The binder covers a patch of bacterial N-acetylmuramoyl-L-alanine amidase where a short strand runs beside a helix, with hydrophobic side chains bordered by charged ones. The binder is a nanobody, numbered sequentially rather than by an antibody scheme. Every structure and binding verdict here comes from computation, not experiment.

Target: MIMRTITLIIIHCSATPEGRRLDFETCRRDHIRHRGFTDIGYHFYITRDGEIHRGRPLEKVGAHCKNHNRHSIGICYEGGLSEDCTPADTRTLMQKGSMLALLRELRLLFPKALIVGHHDLNPVKPCPCFDAVKEYRF

Starting binder: QLQLVESGGGLVQAGGSLRLSCTASGSVVWWGWFRQGPGKEREFVAYINNRSGSTYYADSVKGRFTISRDNAKNTLYLQMNSLKSEDTAVYYCAALYERRDVLRYVWGKGTRVTVSS

Predicted starting complex, target first:
């Protein structure tokens, strides 16, 4: 049973270009070594091939959105930059399917949570490089 | 590796019906149908969460298509009614299955559906 009140499900991208991989273990290692986190900051990480990797347990507070970690679930997809490193919706078909499946499950667990992009809470960032509020209006 | 085998495609007249099947060689967590029409990119059609039974449909197929599963046969179905020419496509079964705490994607080879006027 999760003890945290969850009001937000926040979508992120890794800000990596389409020609470059950032697998789960590399992402987790970067967060630990270079950001000083105890674990990857997200609760879920979705690689370009659509695999869903579990990060922090849902009952643990994440480290993915300043001022919003305590009441949220963080989901990051690998991508968010075109080959020329410009913000772009680089989601693969597999990532879109996995994200939809995951969000529908999370809405069953947290029926009142709003699904938003990082940009919706921090407008200076283009992350997740698509309009998550519009896309996931269940 | 998990394998998915589709069947049930064919030629059907507009307004008609078809049922697609997809049999999995092992346990799935989430599975569904995608399709690719002539000259188009592959697109989502419908999915079902295998445990909860929750279903979701693309807007273009809501009310016409029904996804279901038979756990005893480890088989996913797509009942397609009121078929339109726009539904002509190769239909792919896709699944997420769990291996060592990772949900991995797998695709079937596809089954062709042609809707004639």
């Amino acid at each position: 049973m999760i003890m945290r009140t969850i009001t937000l499900i926040i979508i992120h991208c890794s800000a990596t270009p389409e020609g470059r991989r950032l697998d789960f273990e590399t992402c987790r290692r970067d967060h630990i070594r270079h950001r000083g986190f105890t674990d990857i900051g997200y609760h879920f990480y979705i690689t370009r091939d659509g695999e869903i990797h579990r990060g922090r347990p849902l009952e643990k507070v994440g480290a993915h959105c300043k001022n919003h970690n305590r009441h949220s679930i963080g989901i990051c997809y690998e991508g968010g930059l075109s080959e020329d490193c410009t913000p772009a919706d680089t989601r693969t078909l597999m990532q879109k399917g996995s994200m939809l499946a995951l969000l529908r499950e999370l809405r069953l667990l947290f029926p009142k949570a709003l699904i938003v992009g990082h940009h919706d809470l921090n407008p200076v960032k283009p992350c997740p490089c698509f309009d998550a509020v519009k896309e996931y209006r269940f | 590796q998990l394998q998915l085998v589709e069947s049930g495609g064919g030629l059907v007249q507009a307004g008609g019906s078809l049922r697609l099947s997809c049999t999995a060689s092992g346990s799935v967590v989430w599975w569904g149908w995608f399709r690719q029409g002539p000259g188009k990119e592959r697109e989502f059609v419908a999915y079902i969460n295998n445990r909860s039974g929750s279903t979701y449909y693309a807007d273009s197929v809501k009310g016409r298509f029904t996804i279901s599963r038979d756990n005893a046969k480890n088989t996913l179905y797509l009942q397609m009614n009121s078929l339109k020419s726009e539904d002509t496509a190769v239909y792919y079964c896709a699944a997420l299955y769990e291996r060592r705490d990772v949900l991995r994607y797998v695709w079937g080879k596809g089954t062709r559906v042609t809707v004639s006027s």

Initially, binder E98 and residues 102–105 meet the target strand, G50–R54, while binder W30, F34, F44, Y47, Y56 and W107 lie along the helix. Each variant is built on and compared with the reference, the best design so far.

Q: Do L96->H and Y105->F make the binder bind better?

A: Yes, predicted binding rises sharply, and this becomes the reference. Binder L96 only grazes target S98, whereas H96 rests against it and forms a hydrogen bond. Binder F105 gives up the tyrosine's contact with that serine but keeps target G50 and M94. Elsewhere, binder W30 gains target I52 and L102, and binder D101 forms a salt bridge with target R54. A polar partner for the serine may help, though the substitutions cannot be credited separately.

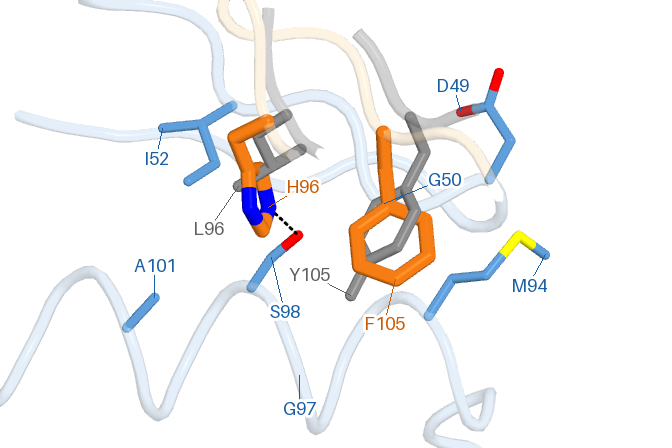
L96->H and Y105->F near target G50, M94 and S98, with old side chains gray, new ones orange and target residues blue. Dashes in these pictures mark polar contacts in a single prediction; the text counts only contacts that most of the models share.

Q: What do T55->R and V102->T do to binding?

A: They greatly impair predicted binding. Binder T55 brushes target R104, but R55 finds no stable partner. Binder T102 retains target H53 and loses valine's contact with target E51, while binder D101 loses its bonds to target R54. Charge repulsion at 55 or added polarity at 102 could be responsible.

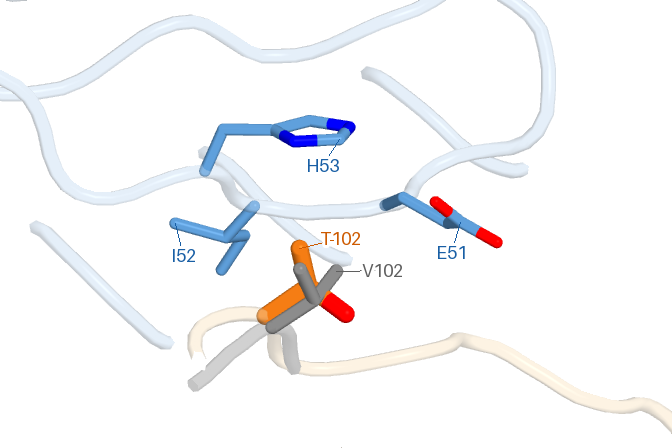
V102->T beside target E51, I52 and H53.

Q: Would you keep the L103->D variant or drop it?

A: Drop it; predicted binding suffers badly. Binder L103 lies against target I52, and their backbones share a hydrogen bond. With aspartate, the binder cannot be placed reliably. Burying a charge against a hydrophobic side chain is the likely cost.

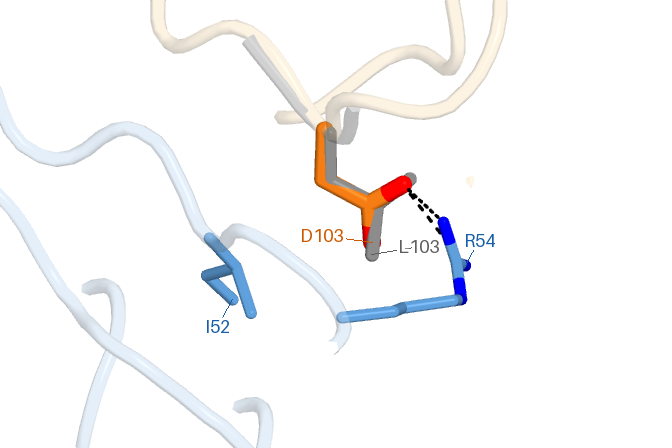
L103->D beside target I52 and R54.

Q: Do W30->L and F105->R weaken or strengthen the binder's grip?

A: They weaken the modelled grip severely. Binder W30 spans target I52, A101, L102 and E105, and binder F105 covers target G50 and M94. The variant has no dependable bound arrangement. Shrinking one aromatic side chain and swapping another for a charge probably strips away hydrophobic contact, though either could dominate.

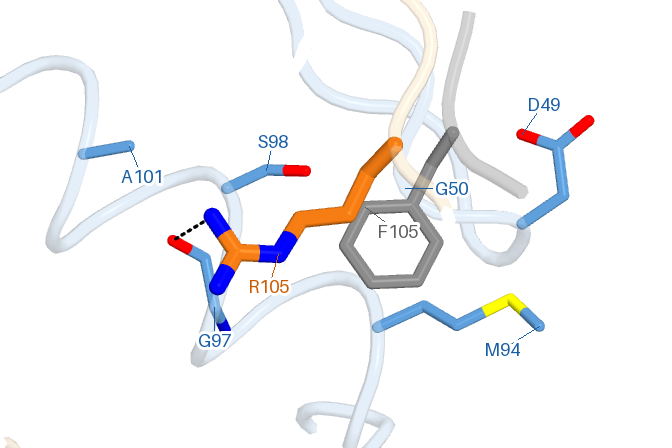
F105->R near target G50, M94 and S98.

Q: Does the binder hold the target better with S54->H and E98->N?

A: No, it is predicted to bind worse. Binder H54 makes fuller contact with target L108 than serine does, but neutral N98 cannot replace binder E98's salt bridge to target R54, and binder D101's bridge goes too. The lost charge pairing plausibly outweighs the added contact.

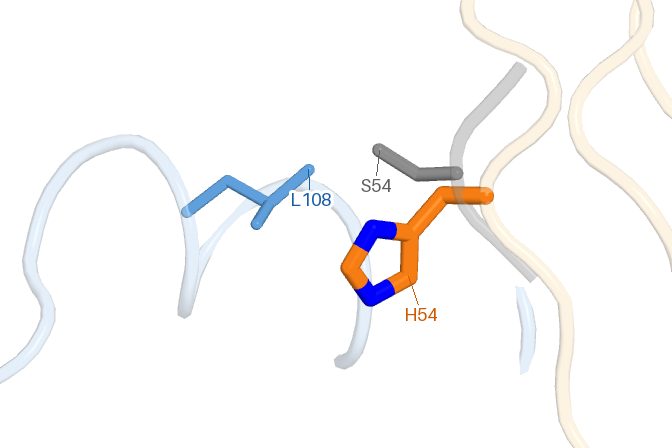
S54->H beside target L108.

Q: How do Y56->Q and V102->Y affect binding?

A: They impair computed binding heavily. Binder position 56 still meets target L100 and R104, and binder position 102 still meets target E51 and H53. Binder D101 loses its salt bridge, but the contacts do little to explain so large a drop.

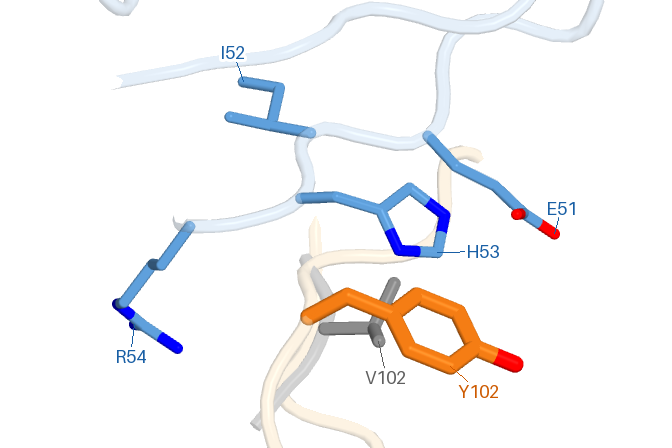
V102->Y beside target E51 and H53.

Q: Is E98->D a variant to keep or to drop?

A: Drop it; binding is expected to suffer. Binder E98 forms a salt bridge with target R54, which D98 only skims, and binder D101's bridge also disappears. A new hydrogen bond from binder W30 to target E105 does not compensate. Aspartate has the same charge but is one carbon shorter, so reach appears to matter.

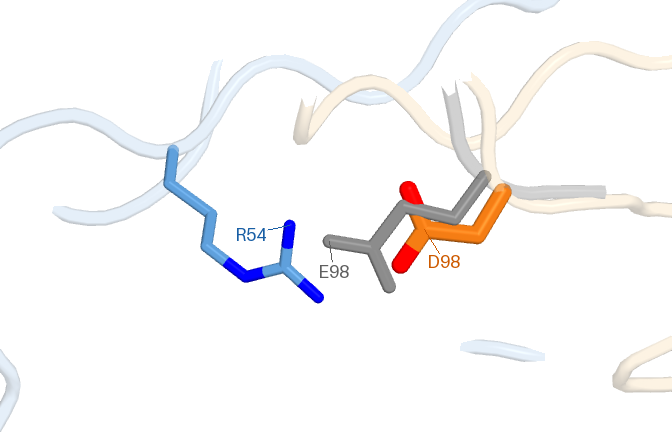
E98->D beside target R54.

Q: Is the grip weaker or stronger with S54->N and L103->I?

A: The predicted grip is stronger, and this variant becomes the reference. Binder N54 grazes target L108 as serine does, and binder I103 keeps both the backbone hydrogen bond and the packing with target I52. Binder W30 gains a hydrogen bond to target E105 but loses target L102, and binder D101 loses its salt bridge. Isoleucine's branching may suit strand pairing, but the contacts single out neither substitution.

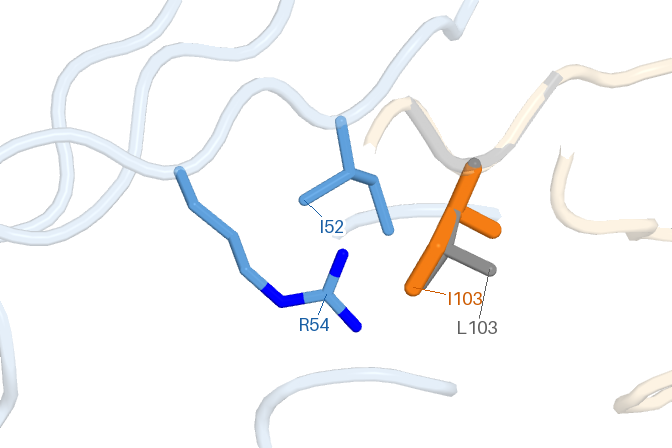
L103->I beside target I52 and R54.

Q: Does N49->S make the binder bind better?

A: Yes, modelled binding goes up, giving a new reference. Binder N49 hydrogen-bonds to target E105, whereas S49 has no lasting target contact. In exchange, binder F44 and Y47 settle against target L100, and Y47 also against target R104. The smaller side chain may let these rings sit closer to the helix.

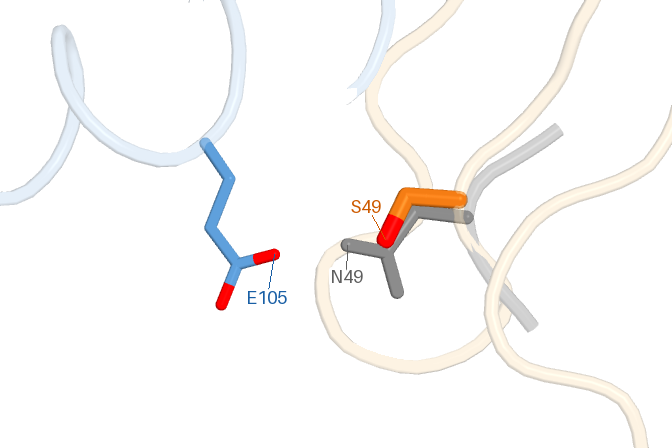
N49->S beside target E105.

Q: What is the effect of D101->S and F105->L?

A: They sharply impair predicted binding. Binder D101 makes a backbone hydrogen bond to target R54, while S101 only brushes the strand. Binder L105 keeps target M94 but loses G50. Binder Y47 and Y56 also lose target L100, and binder T55 its backbone hydrogen bond to target R104. Losses this widespread suggest that the whole binder shifts.

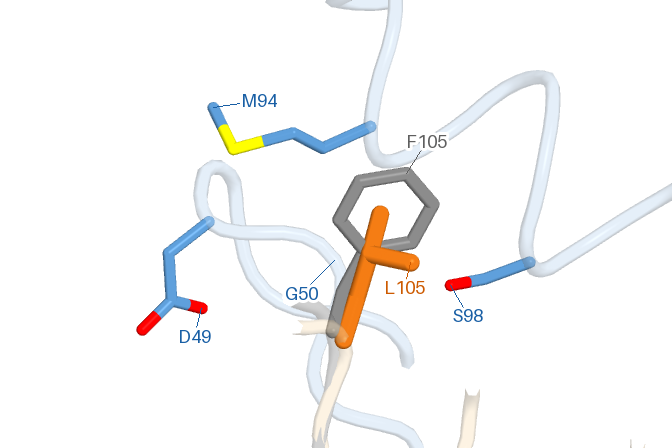
F105->L near target G50 and M94.

Q: Would you keep or drop the variant with W30->Y and V102->Q?

A: Drop it; computed binding suffers greatly. In the reference, binder W30 lies against target I52, A101 and E105, hydrogen-bonding to the last, and binder V102 rests on target E51 and H53. The variant's placement is too uncertain to read contacts from. Tyrosine may not fill tryptophan's space, or glutamine may fit poorly on the strand.

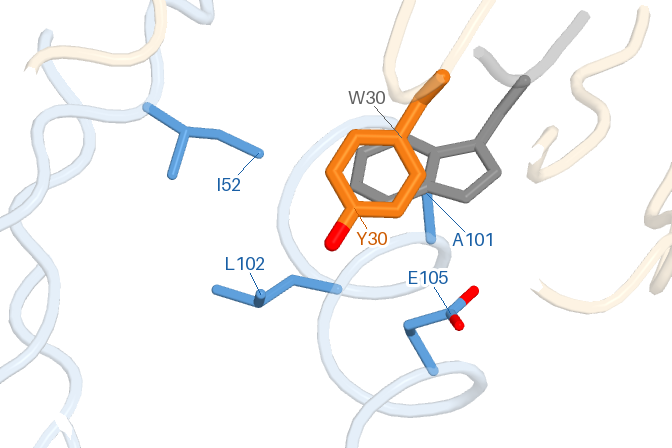
W30->Y near target I52, A101 and E105.

Q: Do Y56->R and D101->N loosen or tighten the grip?

A: They loosen the predicted grip considerably. Binder Y56 sits against target L100, R104 and F138, whereas R56 loses that packing and puts a positive charge close to target R104. Binder N101 still hydrogen-bonds to target R54, so repulsion and lost packing at 56 are the likelier causes.

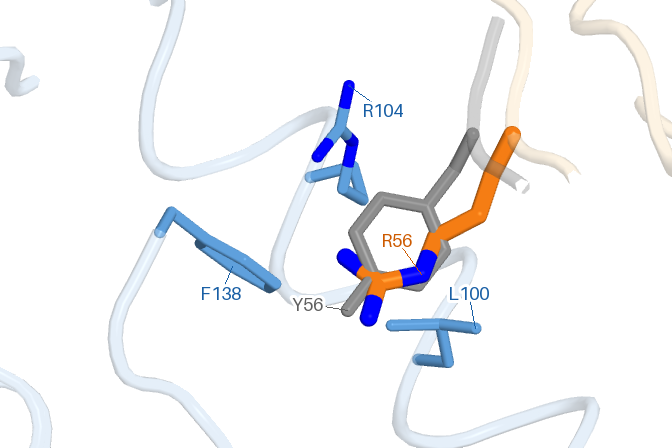
Y56->R beside target L100, R104 and F138.

Q: Does binding improve with Y47->S?

A: No, it is expected to be worse. Binder Y47 covers target L100, A101 and R104, while S47 offers only a hydrogen bond to that arginine. Binder F44 gains target R104, but binder F34, T55 and Y56 each lose a helix contact. A small polar group seems a poor replacement for the ring's broad surface.

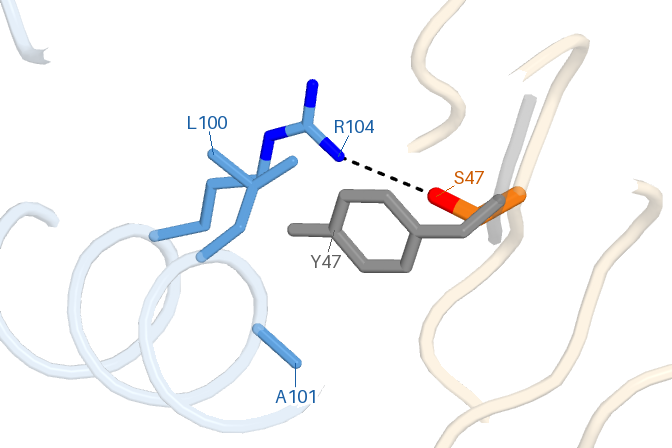
Y47->S beside target L100, A101 and R104.

Q: What do Y56->Q and V102->R do to binding?

A: They greatly impair modelled binding. Binder Q56 keeps target L100 and hydrogen-bonds to target R104, but loses tyrosine's packing with that arginine and target F138. Binder R102 keeps valine's contacts and adds a salt bridge to target E51. Meanwhile, binder F44, Y47 and D101 lose contacts, suggesting that the new polar bonds come at the expense of overall fit.

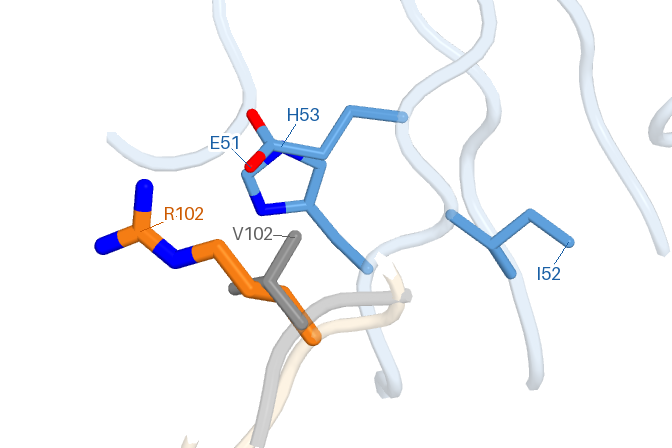
V102->R beside target E51 and H53.

Q: Should the variant with R51->Y and I103->L be kept or dropped?

A: Either way; predicted binding hardly shifts, and the reference stays. Binder position 51 only grazes target E105 with either side chain, and binder L103 meets target I52 as isoleucine does. Binder N54 gains a hydrogen bond to the backbone of target R104. Both hydrophobic residues appear acceptable at 103.

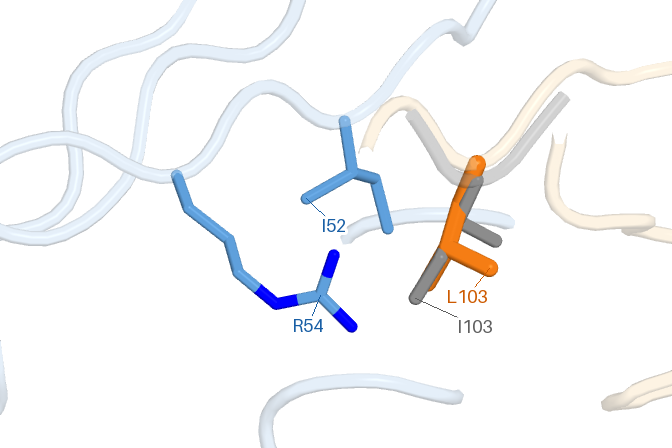
I103->L beside target I52 and R54.

Q: Do R51->S and N54->S weaken or strengthen the grip?

A: Neither; the computed grip is essentially unchanged, and the reference stands. Binder S51 skims target E105 as arginine does. Binder N54 rests on target L108 in this reference, while S54 just brushes target R104. Both positions seem peripheral.

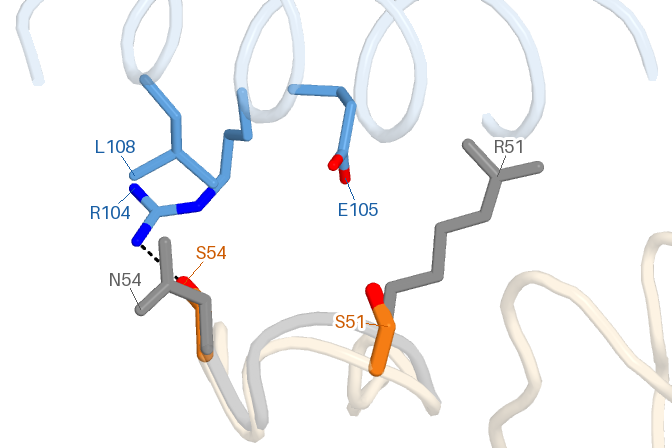
R51->S and N54->S near target R104, E105 and L108.

The best design carries N49->S, S54->N, L96->H, L103->I and Y105->F. Its interface is modelled with confidence, and it is predicted to bind far better than the starting binder.

Final binder: QLQLVESGGGLVQAGGSLRLSCTASGSVVWWGWFRQGPGKEREFVAYISNRSGNTYYADSVKGRFTISRDNAKNTLYLQMNSLKSEDTAVYYCAAHYERRDVIRFVWGKGTRVTVSS

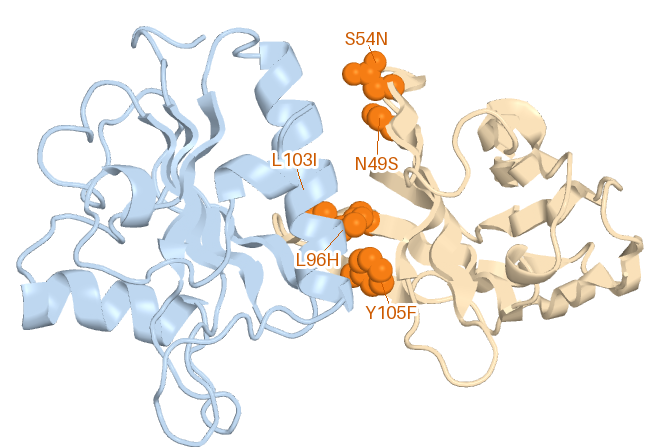
The final complex, with the target pale blue, the binder pale orange and side chains that differ from the start as orange spheres.

Along the target strand, the predictions favor isoleucine or leucine at binder 103, paired by its backbone with target I52, and a compact valine at binder 102. Target R54 is best met by a full-length glutamate at binder 98, with binder D101 retained.

Along the helix, they favor aromatic cover from binder W30, Y47, Y56 and F105, a small serine at binder 49, and histidine at binder 96 facing target S98. Binder 51 and 54 look more tolerant. Only the preferences at 47, 49, 98 and 103 draw on single substitutions; the rest are inferred from pairs.

The predictions disfavor charge against hydrophobic patches, positive side chains near target R104, smaller replacements for the aromatic residues, and new polar bonds gained at the cost of close packing.